# Designing a minibinder against a MarR family transcriptional regulator from Actinomycetes

Target sequence: MAESAQPGDSPGFLPNQAVLALNGAQDRALAPLGVTGAQWTVIYLLHEERARTVNDLARALGTDSGATSRLVGRLVDKGLVVRDGEPGATRRTPLALSAEARQRYPRMRATVAATLAGLTEGIPARSLVQLGDTLKTIIDNAGRPSTAAGEQETRP

Starting binder sequence: MSSEEIEEAAQKLLTEALDLIEEVFAQGSISEEIWELALELMDLAAALVEAMDKDDKEKIEKLMKEMREDMKKLEEAVEEEEEEEEER

Predicted structure:
Amino acid sequence: MAESAQPGDSPGFLPNQAVLALNGAQDRALAPLGVTGAQWTVIYLLHEERARTVNDLARALGTDSGATSRLVGRLVDKGLVVRDGEPGATRRTPLALSAEARQRYPRMRATVAATLAGLTEGIPARSLVQLGDTLKTIIDNAGRPSTAAGEQETRP
Amino acid sequence: MSSEEIEEAAQKLLTEALDLIEEVFAQGSISEEIWELALELMDLAAALVEAMDKDDKEKIEKLMKEMREDMKKLEEAVEEEEEEEEER
Repeated sequence: MAESAQPGDSPGFLPNQAVLALNGAQDRALAPLGVTGAQWTVIYLLHEERARTVNDLARALGTDSGATSRLVGRLVDKGLVVRDGEPGATRRTPLALSAEARQRYPRMRATVAATLAGLTEGIPARSLVQLGDTLKTIIDNAGRPSTAAGEQETRP
Repeated sequence: MSSEEIEEAAQKLLTEALDLIEEVFAQGSISEEIWELALELMDLAAALVEAMDKDDKEKIEKLMKEMREDMKKLEEAVEEEEEEEEER
């Protein structure tokens, strides 16, 4: 089978490479605060009330429930997440941030924001606007049904 | 202001700034001016956290002033663009 295209100009590789770079930068920036980027995402989703259970988190993260449960377990071990539920915790047991996590949340949040600002250093704001528009177009195109043999590639 | 009063005010302002940034980005199409102001506010928020970690009260007060000014500019820019859209 042919190998994947090299990192470079491919619109299939560059967005993925950018996500990997962002994730690495977030992990490094958050390390002094004692959390990984994945752990931060759980804290964010619970703080913003966009998830309440392991199952909710797994859906939001796009990962399986087993991996998500282990991630939550590490946060419970760190005292940042608490389970509010019945004996024999399940993937449907409600989760909440501890008081400590709520106190630390603004600092983690600001660190993540600063990471994005650092990664965009030297990029004109107009280019960032154009990037956003381009990515939204790609996402919209990916949601279109394909037709048999002949749909032209579309551009906004 | 006492040291505790300064830190409490800084924490509240930090929360308000980050809420504004998230609200702005949730609106969708974002102009170049709004992007620049939001990125500057993100940098100021990071600097404020660092100053709070070092208990640098003079820098905390300076950054809070800069953040309030930037937040006002950002809110005004958003309002101005919303008014332009309504006139169309």

All structures and binding effects described here are computed predictions, not measurements.

## Round 1: Met52Gln

Met52, on the binder's second helix, has no steady contact with the target. What does a polar glutamine do in its place?

Prediction: Predicted affinity is essentially unchanged, and the starting design remains the running best. Gln52 only grazes the target's Arg107, probably too lightly to matter.

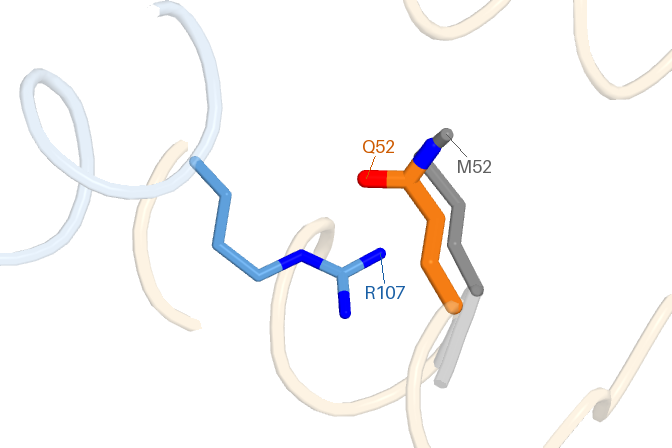
Met52Gln beside the target's Arg107, with the old side chain in gray, the new one in orange and target residues in blue. Each close-up shows one of several predicted models, with close polar atoms joined by dashes; the text goes by what most predictions agree on, which may be fewer bonds.

## Round 2: Ala46Leu

Ala46, also on the second helix, rests against the target's Ala114. How does a larger hydrophobic side chain fare here?

Prediction: The replacement is expected to hurt and is dropped. The variant has no reliable bound pose, so its contacts cannot be read. Two facing alanines suggest a close approach, with too little room for leucine.

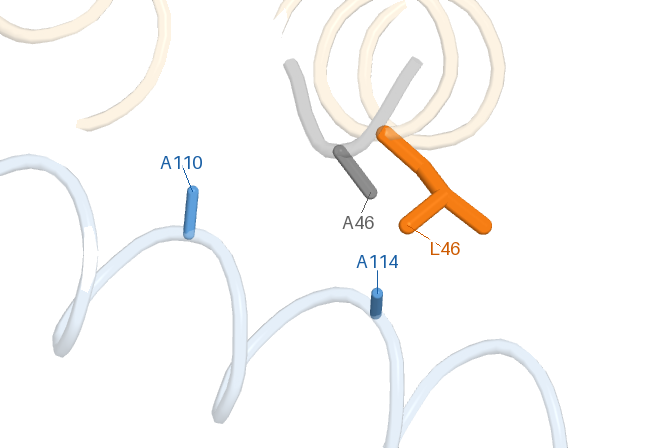
Ala46Leu with the target's Ala110 and Ala114.

## Round 3: Glu7Asn

Glu7, early in the binder's first helix, makes no lasting target contact in the starting design. What follows from exchanging it for a shorter, neutral residue?

Prediction: The variant is expected to bind about as well, so the running best stands. Asn7 also stays clear of the target, and small packing changes elsewhere appear to balance out.

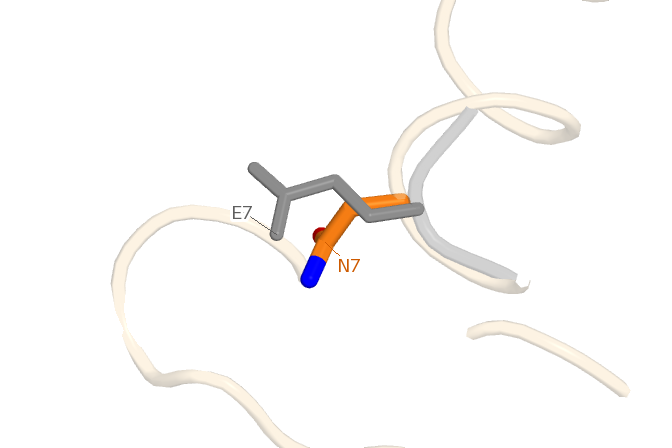
Glu7Asn, with the old binder laid onto the new pose and no target residue near enough to draw.

## Round 4: Leu39Arg + Asp53Asn

On the binder's second helix, Leu39 packs against the target's Ala117, and Asp53 forms a salt bridge with the target's Arg107. What is the joint effect of adding a positive charge and removing a negative one?

Prediction: Predicted affinity rises, and this variant becomes the running best.

Arg39 still lies against the target's Ala117, but now hydrogen-bonds to its backbone and to Thr120, and packs against Glu121. Asn53 holds the target's Arg107 through a hydrogen bond. Elsewhere, the binder's Gln11 gains a hydrogen bond to the backbone of the target's Gln103.

Arginine plausibly suits the end of this target helix because its stem can pack while its tip donates hydrogen bonds. The replacements come together, however, so neither can take the credit alone.

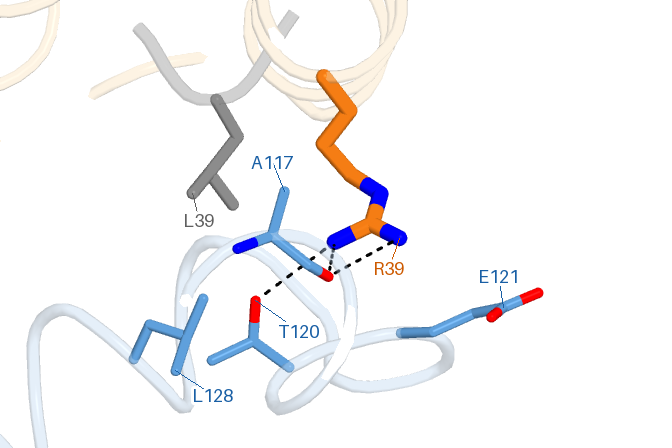
Leu39Arg with the target's Ala117, Thr120, Glu121 and Leu128.

## Round 5: Glu32Trp

Glu32, near the start of the binder's second helix, touches the target's Pro124 and Ala125, hydrogen-bonds to the Ala125 backbone and forms a salt bridge with Arg126. What happens with a large aromatic ring here?

Prediction: The replacement is predicted to destabilize the complex severely and is not kept. Trp32 lies against the target's Ala125 and Arg126 but makes neither polar interaction. Ala125 begins a helix, where exposed backbone NH groups favor a hydrogen-bond acceptor, and tryptophan's lack of one is a likely cause.

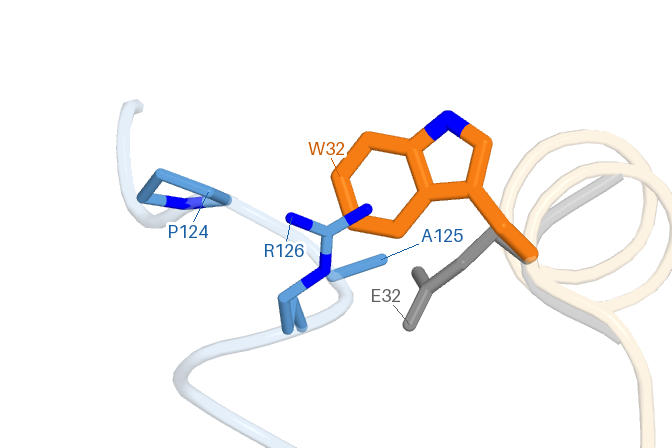
Glu32Trp with the target's Pro124, Ala125 and Arg126, the old binder laid onto the new pose.

## Round 6: Glu7Arg + Leu14Tyr

In the running best, Glu7 now forms a salt bridge with the target's Arg107. Leu14, two turns along the binder's first helix, packs against the target's Pro106 and Arg107. How does the complex respond to a charge reversal combined with a bulkier side chain?

Prediction: This variant is expected to be a far weaker binder, and both replacements are discarded. No dependable pose emerges. Arg7 may repel the target's Arg107, and Tyr14 may crowd the target helix, but the round cannot separate these possibilities.

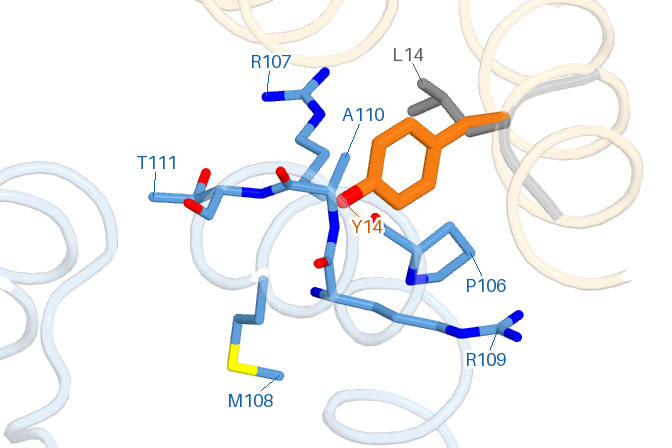
Leu14Tyr with the target's Pro106 through Thr111, the variant laid onto the earlier design's pose.

## Round 7: Ala46Thr

The binder's Ala46 only brushes the target's Ala114 in the running best. What does threonine, a modest step up in size, do to binding?

Prediction: Predicted affinity falls, so alanine stays. Thr46 does pack against the target's Ala114, but the binder's Met42 loses its contact with the target's Ala117, and the binder's Glu32 its packing on Pro124 and Ala125. As with leucine, the extra bulk probably disturbs how the helix sits.

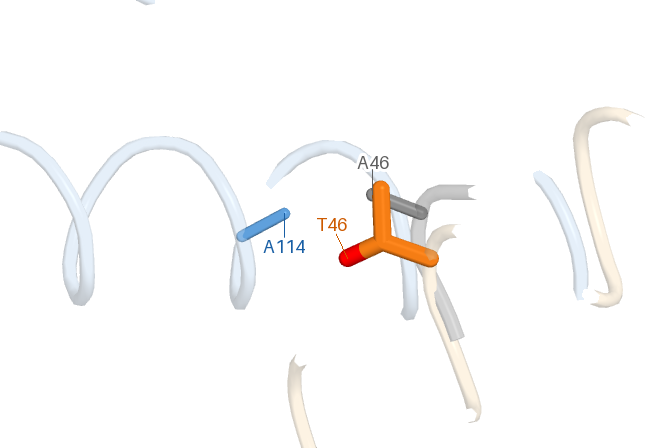
Ala46Thr beside the target's Ala114.

## Round 8: Arg39Ala

The binder's Arg39 hydrogen-bonds to the target's Thr120 and Ala117 backbone, and packs against Ala117 and Glu121. What is the effect of trimming it to a methyl group?

Prediction: The replacement is expected to hurt badly, and arginine is retained. The variant has no well-defined pose. Alanine offers neither the reach nor the side-chain hydrogen bonds, which suggests that Arg39 is an anchor, although its packing and polar roles are removed together.

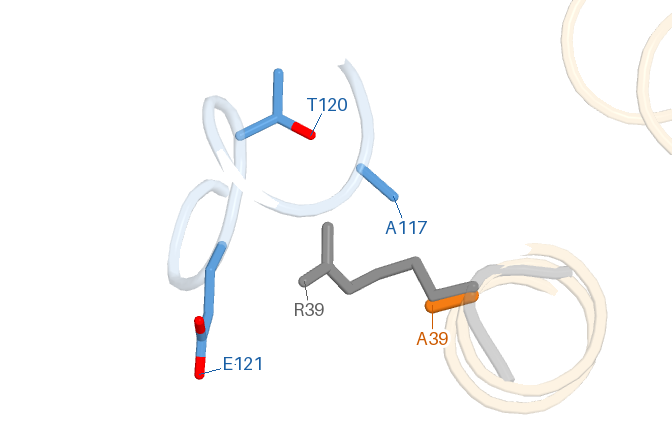
Arg39Ala with the target's Ala117, Thr120 and Glu121, the variant laid onto the earlier design's pose.

## Round 9: Leu18Val

Leu18, on the binder's first helix, packs against the target's Arg109 and Ala110, with a backbone hydrogen bond to Arg109. How does a shorter hydrophobic residue compare?

Prediction: Valine is predicted to stabilize the complex and joins the running best.

Val18 lacks that hydrogen bond, but keeps the packing and adds the target's Ala113. The binder's Leu14 also reaches the target's Ala110, and the binder's Met42 reaches Ala114. A compact side chain may let both helices settle more snugly on this alanine-rich surface.

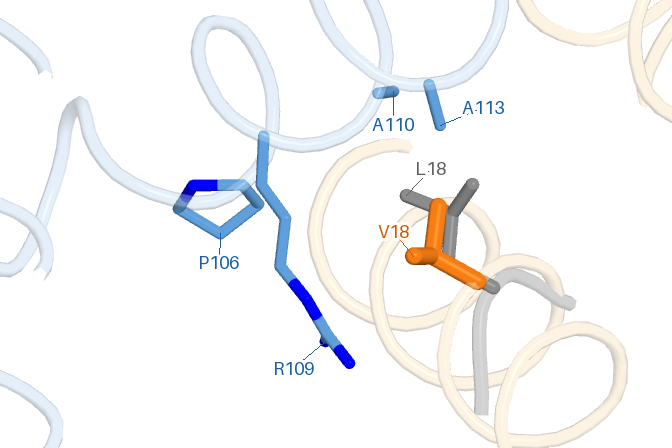
Leu18Val with the target's Pro106, Arg109, Ala110 and Ala113.

## Round 10: Glu32Gln

The binder's Glu32 packs against the target's Ala125, hydrogen-bonds to its backbone and pairs with Arg126. What happens when the shape stays but the charge goes?

Prediction: Predicted affinity holds roughly level, and Glu32 stays. Gln32 gives up the salt bridge but keeps the backbone hydrogen bond. Set beside the tryptophan result, this suggests that a slim hydrogen-bond acceptor matters more than charge here.

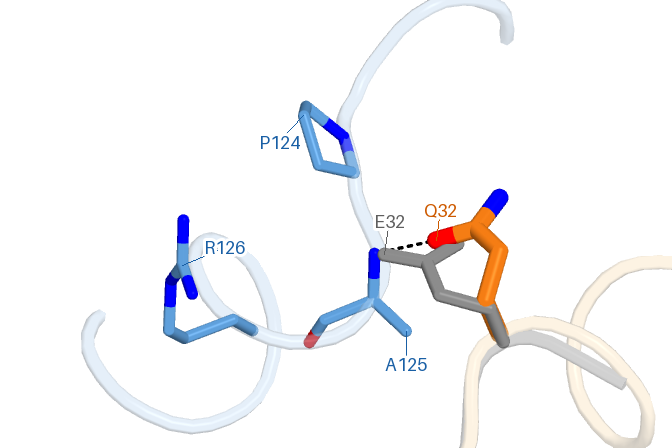
Glu32Gln with the target's Pro124, Ala125 and Arg126.

## Round 11: Met52Asp

The binder's Met52 now packs against the target's Arg107. What comes of placing a short acidic residue next to that arginine?

Prediction: Predicted affinity falls sharply, so methionine remains. Asp52 does form a salt bridge with the target's Arg107, while the binder's Met42 loses touch with the target's Ala114.

These contacts do not explain so large a loss. Aspartate is costly to strip of water and is a poor helix former, which might account for its differing from the longer, neutral glutamine of round 1.

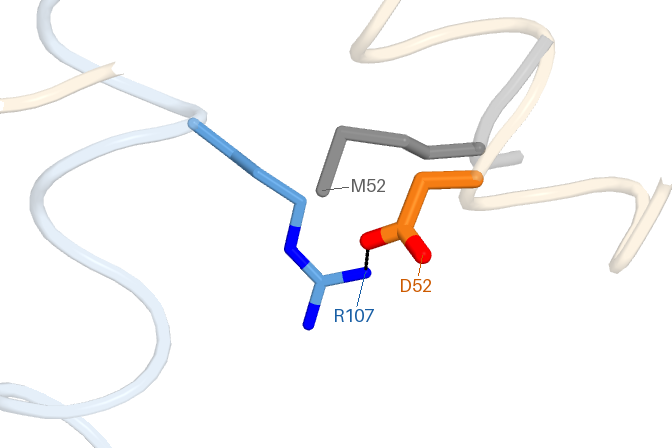
Met52Asp beside the target's Arg107.

## Round 12: Gln11Asp

Gln11, on the binder's first helix, packs against the target's Pro106 and hydrogen-bonds to the Gln103 backbone. How does aspartate fare at this position?

Prediction: The variant is expected to be a stronger binder and takes over as the running best.

Asp11 keeps the contact with the target's Pro106 and trades the hydrogen bond for a salt bridge with Arg107, which in turn loses its hydrogen bond to the binder's Asn53. The new charge pair probably outweighs these losses. Aspartate meets the same arginine from position 52, so placement appears to matter as much as charge.

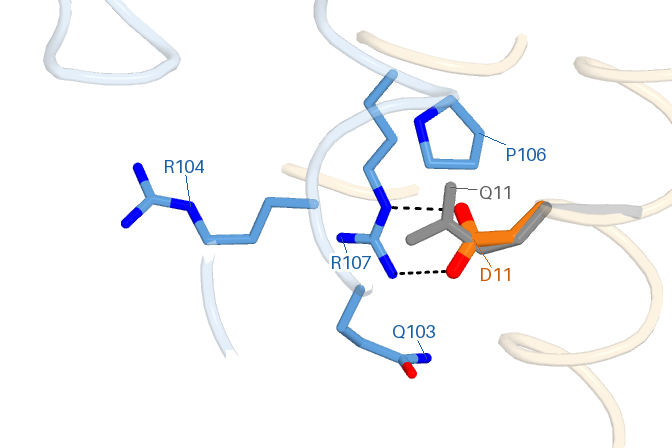
Gln11Asp with the target's Gln103, Arg104, Pro106 and Arg107.

## Round 13: Glu32Gln

With Asp11 in place, the binder's Glu32 touches the target's Pro124 and Ala125 and hydrogen-bonds to the Ala125 backbone, with no salt bridge to Arg126. What does glutamine do in this setting?

Prediction: Little change in affinity is predicted, and the running best keeps glutamate. Gln32 loses the packing but again preserves the hydrogen bond, supporting the inference that an acceptor is the main requirement.

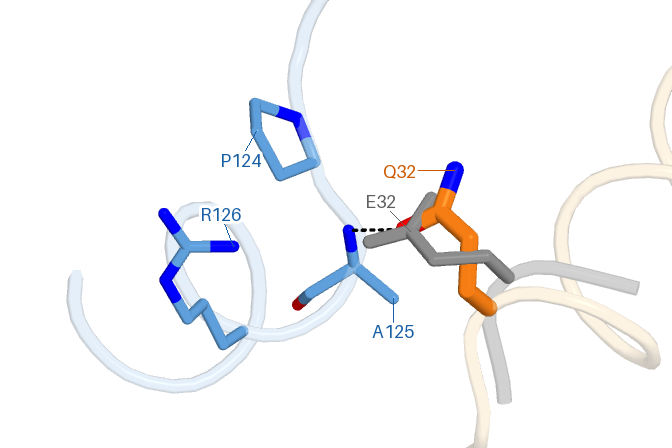
Glu32Gln with the target's Pro124, Ala125 and Arg126.

## Round 14: Glu22Asp

Glu22, on the binder's first helix, forms a salt bridge with the target's Arg109. What is the effect of carrying the same charge on a shorter side chain?

Prediction: Shortening it is predicted to destabilize the complex, so Glu22 is kept.

Asp22 maintains the salt bridge but sits near the target's Glu48, a like charge. The binder's Asp11 and Leu14 lose their packing on the target's Pro106, and Leu14 also leaves Ala110. Repulsion and shorter reach may together shift the first helix.

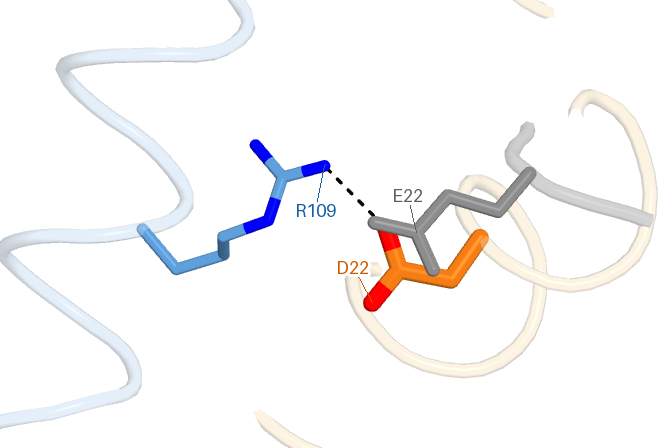
Glu22Asp beside the target's Arg109.

## Round 15: Asp43Lys

Asp43, on the binder's second helix, has no consistent partner on the target. What does reversing its charge do?

Prediction: The replacement is expected to make no real difference and is not carried forward. Lys43 merely skims the target's Ala117, and the binder's Phe25 and Met42 gain contacts with the target's Leu116. Position 43 probably lies too far toward the edge for its charge to count.

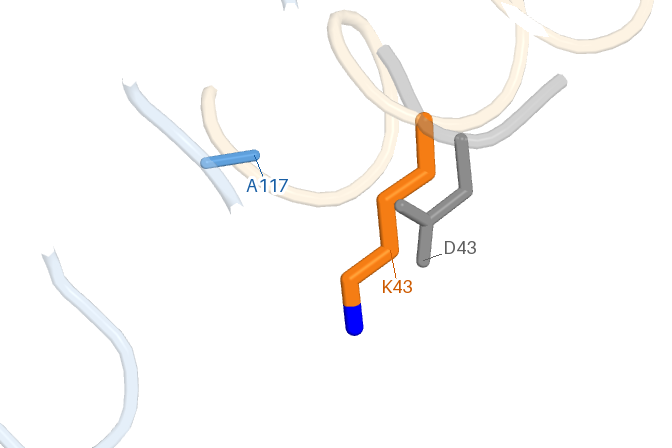
Asp43Lys beside the target's Ala117.

## What this target wants from a binder

The best design overall is the one from round 12, carrying Gln11Asp + Leu18Val + Leu39Arg + Asp53Asn. It has a confidently modelled interface and is expected to be a far stronger binder than the starting design.

Final binder sequence: MSSEEIEEAADKLLTEAVDLIEEVFAQGSISEEIWELARELMDLAAALVEAMNKDDKEKIEKLMKEMREDMKKLEEAVEEEEEEEEER

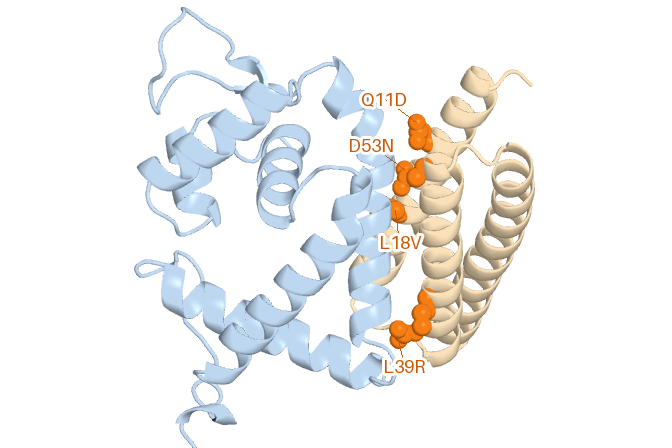
The final complex, with the target in pale blue, the binder in pale orange and side chains that differ from the start as orange spheres.

The predictions favor a compact hydrophobic center. The binder's Leu14, Val18 and Met42 cover the target helix from Pro106 to Ala117, with valine preferred over leucine at position 18 and alanine preferred at 46. The binder's Trp35 lies against the target's Thr120, Ala125 and Leu128, and its Val49 and Met52 against Arg107. Of these, Trp35, Met42 and Val49 are never varied, so their roles rest on the structure alone.

Around that center, the predictions favor well-placed polar groups. Acids on the binder's first helix meet the target's arginines: Glu7 and Asp11 pair with Arg107, and Asp19 and the longer Glu22 with Arg109. On the second helix, Arg39 hydrogen-bonds to the target backbone at Ala117 and Thr120, and either glutamate or glutamine at 32 serves the backbone of Ala125.

The predictions argue against extra bulk at binder position 46, tryptophan at 32, alanine at 39, aspartate at 22 or 52, and the combination Glu7Arg + Leu14Tyr. A new contact, even a salt bridge, does not by itself raise predicted affinity.